The target is a DUF4398 domain-containing protein from Candidatus Uhrbacteria.

Target sequence: MSKLTIALLTMALLGAGCLSKTPTTSNAPTSVQNQMNGIASSQEVLRAHGLLLVEAKTKGVDPYQVDDWRERGQQTSTLIQEGKYDEATREIEALNAEIRAFLDAME

Starting antibody Fv, numbered sequentially along each chain: VH: QVQLQQPGAELVKPGASVKLSCKASGYTFNFNSMHWVKQRPGRGLEWIGRINGFLNSAKYNEKFKSKATLTVDKPSSTAYMQLSSLTSEDSAVYYCARTVVSDDSLNFYWGQGTTLTVSS VL: QAVVTQESALTTSPGETVTLTCRSSTGAVADSYYANWVQEKPDHLFTGLIGGNNNRFPGVPARFSGSLIGDKAALTITGAQTEDEAIYFCALPVSSYLVFGGGTKLTVL

The predicted pose of the binder on its target:
């Protein structure tokens, strides 16, 4: 446990180029901060997904299509429960882009 | 007004494939779903699936996933359903039906159906 | 998998009120999309009647109304007429699937 944490900190320090973009956040080790950032990112795209579904319904998109998008978003819950936040974020972002393109084309 | 035109009948042999058409007129063909429905005497109505023309994506009833393939041709405003490996169980009337969302309602506009007969 | 259940047959008389019901094996009808009611007349003539929350489609007579009764959808014909003799299907959205009931044959004597 502590040896893995020290190794991760050492690896982060050796990759110093990445530190130029690291926001000032917490005293947590890099692996914990990456997990917290992954959680925050996945939550942000899920919130955007929910807003897109509301917009789709308001614009009169076929309820079967809205339900399909909702179900696909819900399927990422397994990824989130497994801690695969980057994969979940990528999948939700792709889904949100599909919804956005559809809604923009309806205009 | 929405109109959906389907051929009245198709006669095919077992083991073959068939591609059933549904030509739409009187609306913009791409944002609303086109549904396909199977009717057999005594079996009621079975939903096969739907396709969204803009997304070019289809959703299928699990029962029909290996039987049916839904496609659209936007320039001709025509939806297609291909049925493969035909057997006598595939003999039925097949309908296309288009959804329209208006105000707070979901409306279905039905084609007249194609009677498919699978016979040796 | 979801099963949608309807009465297999009902008989009424001209002028009477009759109610057809539709229930899902998964429980309550979806919040935003109640049962869609479709009428089948001879020669496979399908006509949409009711969609959403008691929204009659254009040209549907006022005697047709939709409602929710507990966990079920209901189609009520107030003052049935002889031309209402038909098969009535409900369709419920279940997890982005469309599931049809078995249909109710309404006889008007």
């Amino acid at each position: 446990m502590s040896k893995l944490t020290i190794a991760l900190l050492t690896m982060a320090l050796l990759g110093a180029g990445c530190l130029s973009k690291t926001p000032t956040t917490s005293n947590a080790p890099t692996s914990v901060q990456n997990q917290m950032n992954g959680i925050a990112s996945s939550q942000e795209v899920l919130r955007a997904h929910g807003l897109l579904l509301v917009e789709a319904k308001t614009k009169g998109v076929d309820p079967y299509q809205v339900d399909d998008w909702r179900e696909r978003g819900q399927q990422t819950s397994t990824l989130i429960q497994e801690g695969k936040y980057d994969e979940a974020t990528r999948e939700i972002e792709a889904l949100n882009a599909e919804i956005r393109a559809f809604l923009d084309a309806m205009e | 007004q929405v109109q959906l035109q389907q051929p009245g009948a198709e006669l095919v042999k077992p083991g073959a494939s068939v591609k059933l058409s549904c030509k739409a007129s009187g609306y913009t063909f791409n944002f609303n779903s086109m549904h396909w429905v199977k009717q057999r005497p005594g079996r009621g109505l079975e939903w096969i699936g739907r396709i969204n023309g803009f997304l070019n994506s289809a959703k299928y009833n699990e029962k029909f996933k290996s039987k049916a393939t839904l496609t659209v041709d936007k320039p001709s405003s025509t939806a297609y359903m291909q049925l493969s490996s035909l057997t006598s169980e595939d003999s039925a009337v097949y309908y296309c039906a288009r959804t329209v969302v208006s105000d707070d309602s979901l409306n279905f506009y039905w084609g007249q159906g194609t009677t498919l007969t699978v016979s040796s | 998998q979801a099963v949608v259940t309807q009465e297999s047959a009902l008989t009424t008389s001209p002028g009477e009120t009759v109610t057809l019901t539709c229930r899902s094996s998964t429980g309550a009808v979806a919040d935003s999309y109640y049962a869609n009611w479709v009428q089948e007349k001879p020669d496979h003539l399908f006509t949409g009647l009711i969609g959403g929350n008691n929204n009659r489609f254009p040209g549907v007579p006022a005697r047709f109304s939709g409602s929710l009764i507990g966990d079920k959808a209901a189609l009520t014909i107030t003052g049935a007429q002889t031309e209402d003799e038909a098969i009535y299907f409900c369709a419920l959205p279940v997890s982005s699937y469309l599931v049809f009931g078995g249909g109710t044959k309404l006889t008007v004597l």

All structures and binding outcomes described here are computed predictions, not measurements.

## Candidate 1

Heavy phenylalanine 31 to tyrosine is predicted to bind worse than the starting design, which remains the current lead. Either ring rests against target Phe102, Ala105 and Met106, and the new hydroxyl adds a hydrogen bond to the Ala105 backbone. Elsewhere, heavy Phe108 loses contact with target Tyr64. Placing a polar group on this hydrophobic patch may cost more than the bond returns.

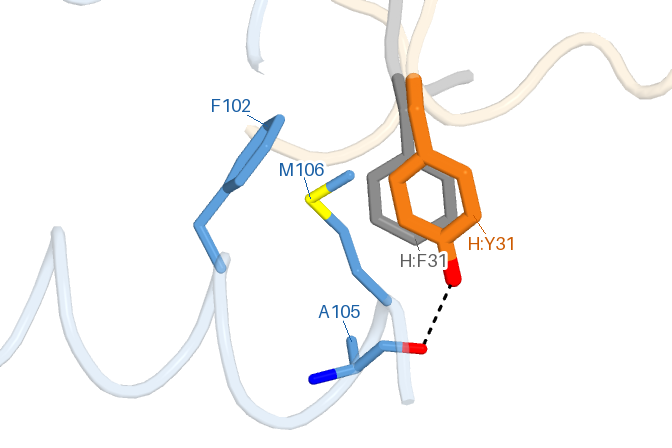
Heavy phenylalanine 31 (gray) to tyrosine (orange), with target Phe102, Ala105 and Met106 (blue). Here and below, any dashes link polar atoms that lie close in one sampled model; some don't hold up in repeat predictions, and the text doesn't count them.

## Candidate 2

Modelling of heavy phenylalanine 54 to valine with light tyrosine 33 to glycine places the pair far below the current lead. No reliable bound structure emerges. Heavy Phe54 covers target Ala101, Phe102 and Ala105, whereas light Tyr33 only grazes target Lys57. Loss of the heavy-chain ring is therefore the likelier cause, although it is not tested alone.

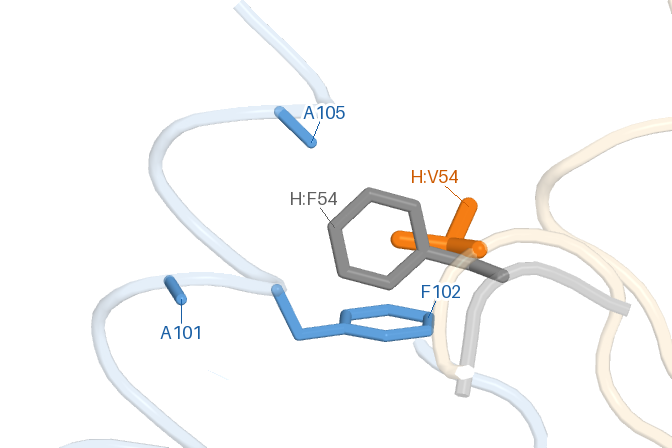
Heavy phenylalanine 54 to valine, with target Ala101, Phe102 and Ala105.

## Candidate 3

With heavy asparagine 32 to tyrosine and light leucine 98 to phenylalanine, the predicted association deteriorates. Heavy Tyr32 gives up a marginal contact with target Asp62, while light Phe98 still meets target Tyr64. Polar links break between heavy Ser33's backbone and target Asp62, heavy Arg50 and the target Tyr64 backbone, and heavy Lys59 and target Glu71. The added bulk may shift how the binder sits.

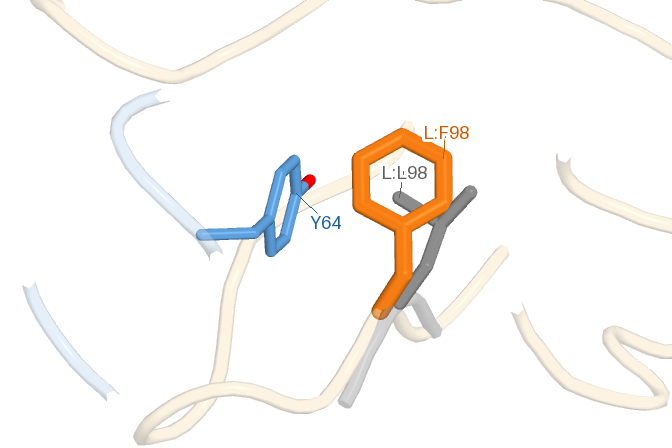
Light leucine 98 to phenylalanine beside target Tyr64, with the earlier binder superposed on the new pose.

## Candidate 4

For light tyrosine 33 to asparagine, the computed call is no real difference, and the current lead stays. The faint contact with target Lys57 disappears, suggesting that it contributes little and pointing again to heavy Phe54 in candidate 2.

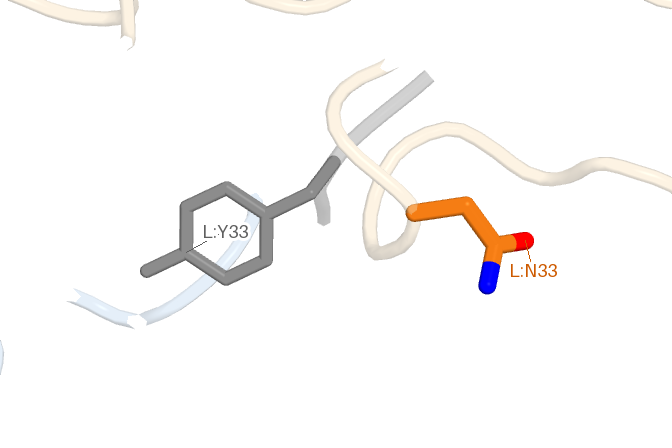
Light tyrosine 33 to asparagine, with the earlier binder superposed on the new pose and no target residue near enough to draw.

## Candidate 5

Evaluation of heavy arginine 50 to leucine, heavy leucine 106 to asparagine, light serine 95 to arginine and light serine 96 to alanine puts predicted binding below the current lead. Heavy Leu50 still touches target Tyr64 but loses the hydrogen bond to its backbone, and heavy Asn106 lets go of target Pro63 and Tyr64. Light Ala96 forfeits serine's hydrogen bonds to target Glu71 and its contacts with Asp67 and Asp68. Light Arg95, despite its complementary charge, only brushes target Glu71. Any of the losses could contribute.

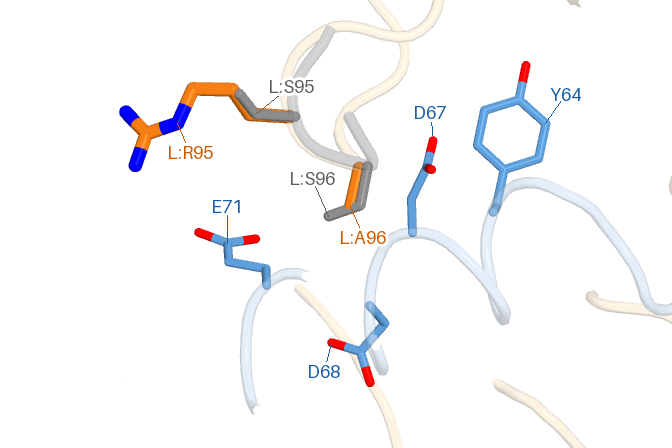
Light serine 96 to alanine and serine 95 to arginine, with target Tyr64, Asp67, Asp68 and Glu71.

## Candidate 6

With light leucine 98 to methionine, the modelled association improves, and this candidate becomes the current lead. Both side chains lie against target Tyr64, but flexible, unbranched methionine may fit the ring more closely. Target Glu71 also trades its salt bridge with heavy Lys59 for a hydrogen bond with light Ser95.

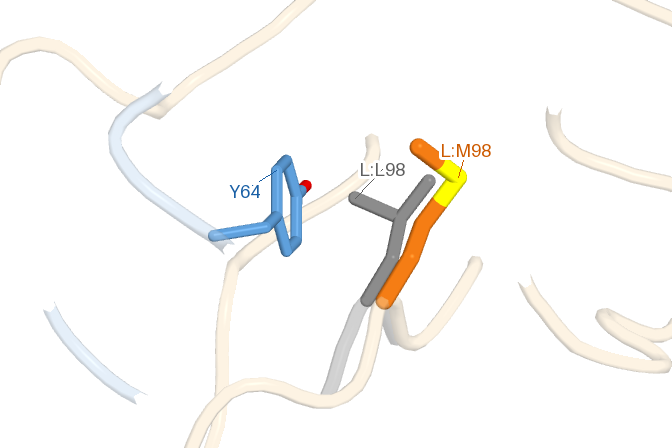
Light leucine 98 to methionine, with target Tyr64.

## Candidate 7

Light alanine 30 to threonine with light proline 93 to leucine is predicted to bind better, and both mutations are carried forward. Light position 30 makes no lasting target contact in either form. Light Leu93 extends proline's contact with target Tyr64 to Pro63 and Asp67, making it the more plausible contributor. Target Glu71 regains its salt bridge with heavy Lys59 and loses hydrogen bonds with light Ser95 and the light Ser96 backbone.

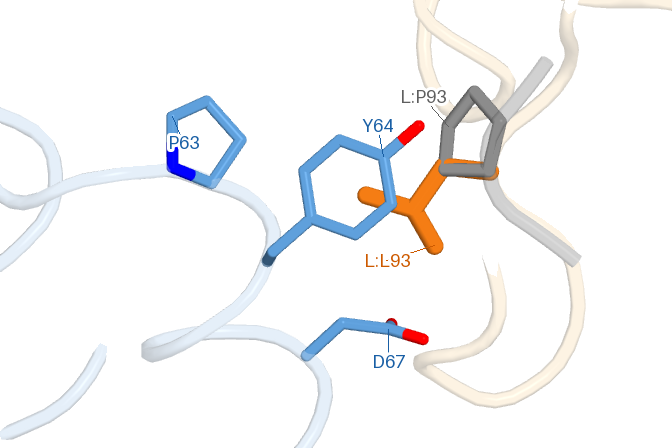
Light proline 93 to leucine, with target Pro63, Tyr64 and Asp67.

## Candidate 8

Modelling of heavy asparagine 52 to tyrosine with heavy leucine 55 to phenylalanine ranks the pair below the current lead. Where heavy Asn52 skims target Gln65 and Phe102, tyrosine presses against Asp62 and Gln65 and bonds to the latter's backbone. Heavy Phe55 keeps target Glu98 and Phe102 but exchanges Gln65 for Trp69. These richer contacts do not explain the decline.

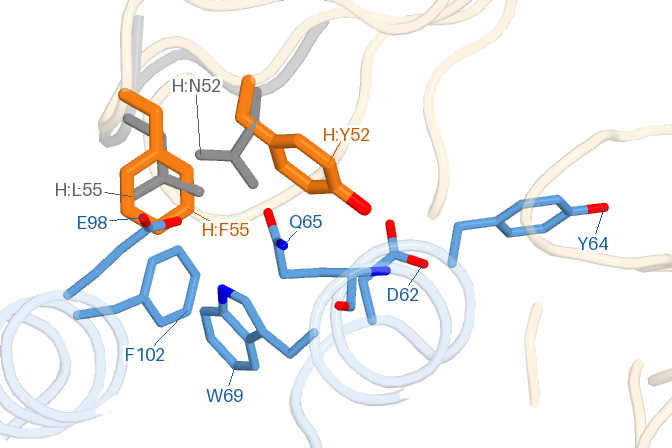
Heavy leucine 55 to phenylalanine and asparagine 52 to tyrosine, with target Asp62, Tyr64, Gln65, Trp69, Glu98 and Phe102.

## Candidate 9

With heavy serine 33 to arginine, heavy asparagine 52 to arginine, heavy leucine 106 to isoleucine and light leucine 93 to glutamate, the predicted association deteriorates sharply. The binder cannot be placed with confidence, so only the old contacts offer clues. Arginine may be too long to replace heavy Ser33's hydrogen bonds to target Asp62. Light Glu93 would also bring a negative charge beside target Asp67, at a site that leucine fills with hydrocarbon.

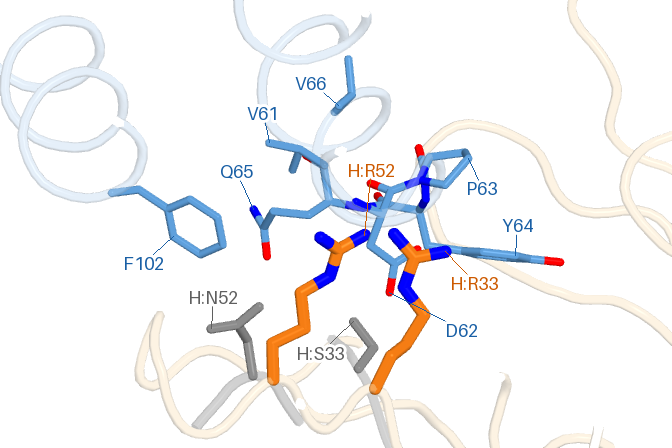
Heavy asparagine 52 and serine 33 to arginine, overlaid on the earlier pose, with target Val61 through Val66 and Phe102.

## Candidate 10

For heavy histidine 35 to leucine, heavy phenylalanine 54 to leucine, heavy leucine 106 to tyrosine and light tyrosine 97 to leucine, the computed call is far worse. Heavy Leu35 loses target Tyr64, heavy Leu54 no longer reaches target Ala101, and heavy Thr99 loses its hydrogen bond to target Asp62. Heavy Tyr106 retains target Pro63 and Tyr64, and light position 97 stays peripheral. Weakening several parts of the interface at once may account for the large drop.

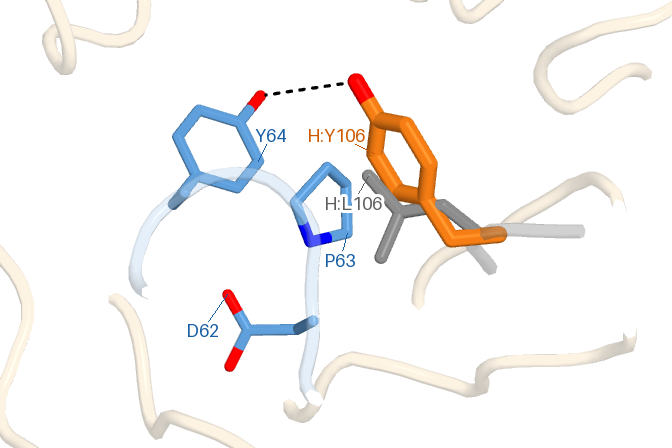
Heavy leucine 106 to tyrosine, with target Asp62, Pro63 and Tyr64.

## Candidate 11

Evaluation of heavy serine 33 to asparagine, heavy phenylalanine 108 to isoleucine, light valine 94 to isoleucine and light tyrosine 97 to arginine puts predicted binding above the current lead, and all four are kept. Heavy Asn33 preserves the backbone and side-chain hydrogen bonds to target Asp62 and now also nestles against it. Heavy Ile108 and Arg50 no longer rest on target Tyr64, while heavy Thr99 shifts its packing from target Asp62 to that ring. Light positions 94 and 97 make little or no contact before or after. A closer fit around target Asp62 is a plausible reason, but no mutation is isolated.

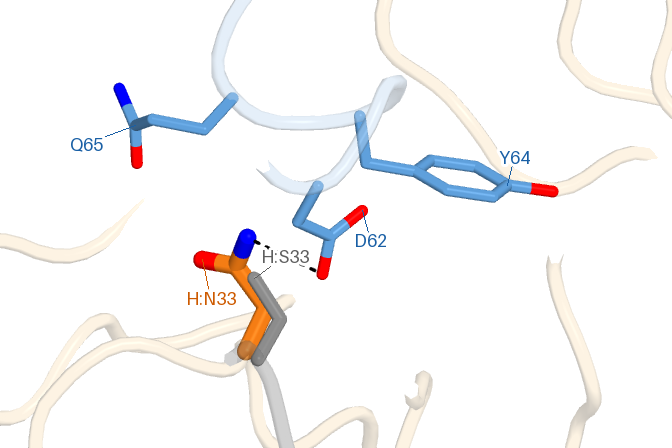
Heavy serine 33 to asparagine, with target Asp62, Tyr64 and Gln65.

## Candidate 12

With heavy asparagine 52 to serine and heavy threonine 99 to valine, the modelled association weakens. Heavy position 52 remains marginal. Heavy Val99 touches target Asp62 and Tyr64 but lacks the hydroxyl that bonds to Asp62, which probably leaves the carboxylate less well satisfied. Heavy Asn33's backbone bond and heavy Val101's contact with that aspartate also go, as does heavy Leu55's contact with target Gln65. New packing of heavy Arg50 and Val101 against target Tyr64 and Pro63, respectively, does not compensate.

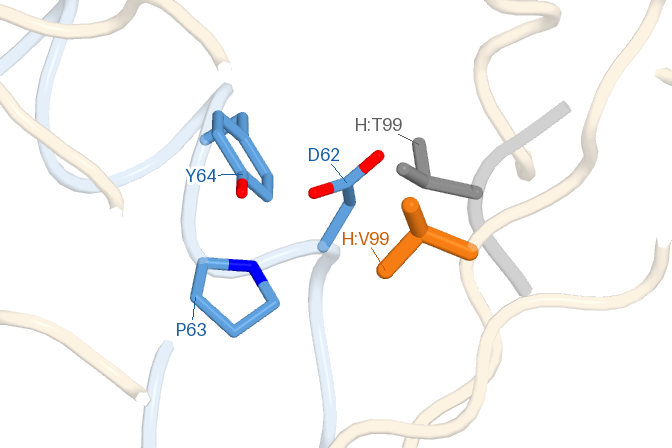
Heavy threonine 99 to valine, with target Asp62, Pro63 and Tyr64.

## Candidate 13

Heavy serine 102 to glutamate makes no appreciable difference to predicted binding and is not adopted. Neither residue engages the target steadily, and heavy Val101 loses contact with target Asp62 at no evident cost.

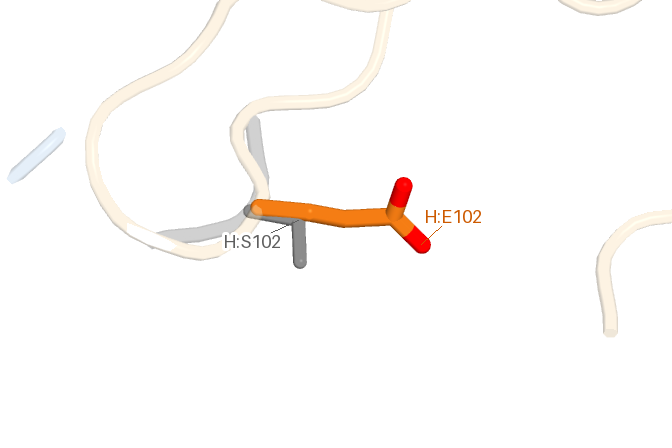
Heavy serine 102 to glutamate, with no target residue near enough to draw.

## Candidate 14

Modelling of heavy asparagine 32 to glycine with light phenylalanine 57 to tyrosine places the pair about level with the current lead, which is retained. Heavy Gly32 drops a glancing contact with target Asp62, and light position 57 has no steady partner either way. Heavy Asn33 loses its backbone bond to target Asp62, so that bond alone seems dispensable.

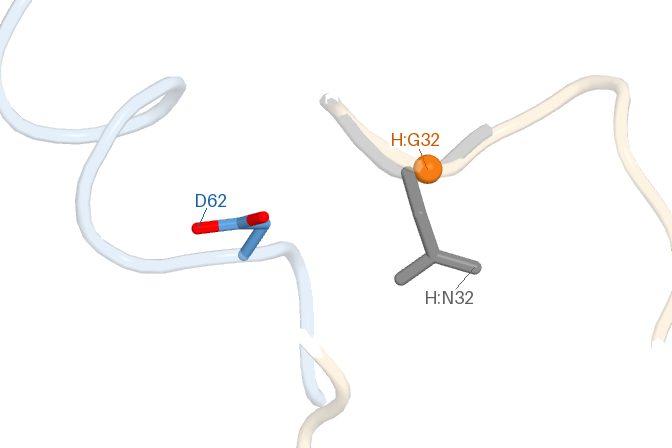
Heavy asparagine 32 to glycine, with target Asp62.

## Candidate 15

With light tyrosine 33 to asparagine, now in the background of candidate 11, the predicted association holds, and the current lead is unchanged. Neither side chain makes a lasting target contact, consistent with candidate 4.

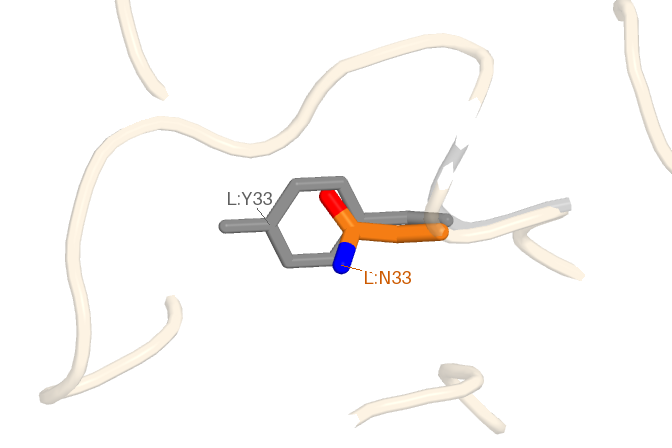
Light tyrosine 33 to asparagine, with no target residue close enough to show.

## Candidate 16

For heavy asparagine 33 to glycine, heavy phenylalanine 54 to aspartate, light leucine 93 to isoleucine and light methionine 98 to leucine, the computed call is far worse. No dependable complex is obtained. Heavy Gly33 has no side chain to offer target Asp62, and heavy Asp54 would put a charge on hydrophobic target Ala101, Phe102 and Ala105. Both light mutations alter residues that meet target Tyr64, one reversing the gain of candidate 6. Their individual shares cannot be separated.

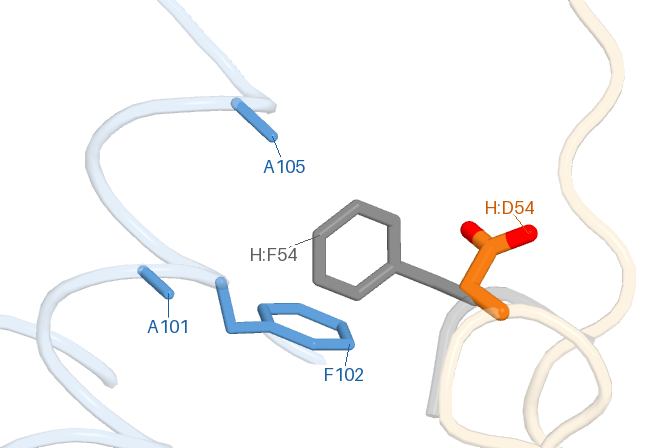
Heavy phenylalanine 54 to aspartate, overlaid on the earlier pose, with target Ala101, Phe102 and Ala105.

## Candidate 17

Evaluation of heavy asparagine 32 to glycine, heavy asparagine 33 to aspartate, heavy glycine 53 to alanine and light asparagine 55 to lysine puts predicted binding far below the current lead. The bound arrangement is uncertain. Heavy Asp33 would replace a hydrogen-bond donor with a like charge facing target Asp62, making repulsion a likely cause. Heavy Gly32 is tolerated in candidate 14, and heavy Gly53 and light Asn55 have no steady target contact, though changing them could reshape their loops.

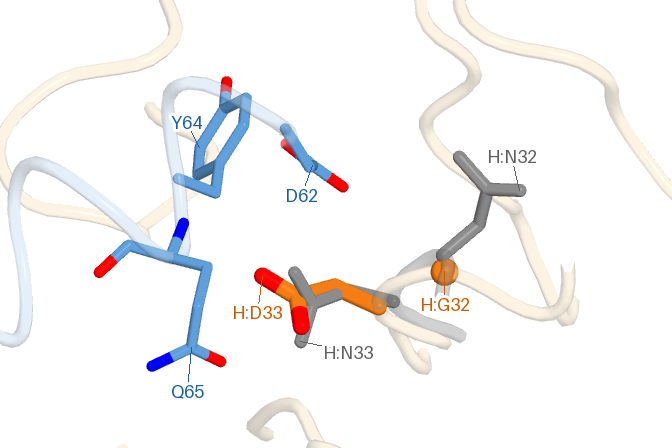
Heavy asparagine 33 to aspartate and asparagine 32 to glycine, overlaid on the earlier pose, with target Asp62, Tyr64 and Gln65.

## Final design and target preferences

Candidate 11 is the best design overall, with a confidently modelled interface and far better predicted binding than the start. It carries heavy Asn33 and Ile108 and light Thr30, Leu93, Ile94, Arg97 and Met98.

Final sequence: VH: QVQLQQPGAELVKPGASVKLSCKASGYTFNFNNMHWVKQRPGRGLEWIGRINGFLNSAKYNEKFKSKATLTVDKPSSTAYMQLSSLTSEDSAVYYCARTVVSDDSLNIYWGQGTTLTVSS VL: QAVVTQESALTTSPGETVTLTCRSSTGAVTDSYYANWVQEKPDHLFTGLIGGNNNRFPGVPARFSGSLIGDKAALTITGAQTEDEAIYFCALLISSRMVFGGGTKLTVL

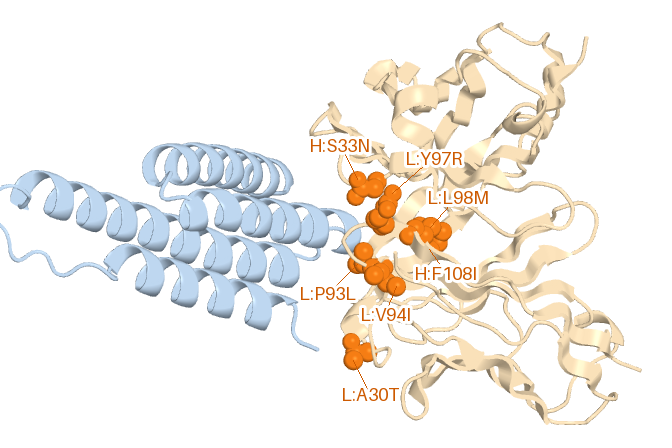
The whole final complex, with the target pale blue, the binder pale orange and side chains that differ from the start as orange spheres.

The predictions favor a largely nonpolar enclosure for target Pro63 and Tyr64, built from heavy His35 and Leu106 and light Tyr34, Leu93 and Met98. The methionine is the only gain shown by a single mutation. At target Asp62, they favor compact, neutral hydrogen-bond donors, namely heavy Asn33 and Thr99. The helical patch around target Phe102 is best served by hydrophobic heavy Phe31, Phe54 and Leu55. Acidic target Asp68 and Glu71 pair with basic heavy Arg50 and Lys59, while light Ser96 hydrogen-bonds to target Asp67 and Glu71.

The predictions disfavor tyrosine at heavy 31. On the less direct evidence of combined mutations, they also argue against charge at heavy 33 or light 93, smaller or acidic residues at heavy 54, bulk at heavy 52 and loss of the hydroxyl at heavy 99. Peripheral changes at light 33 and heavy 102 offer no predicted gain, and added contacts alone do not ensure a better design.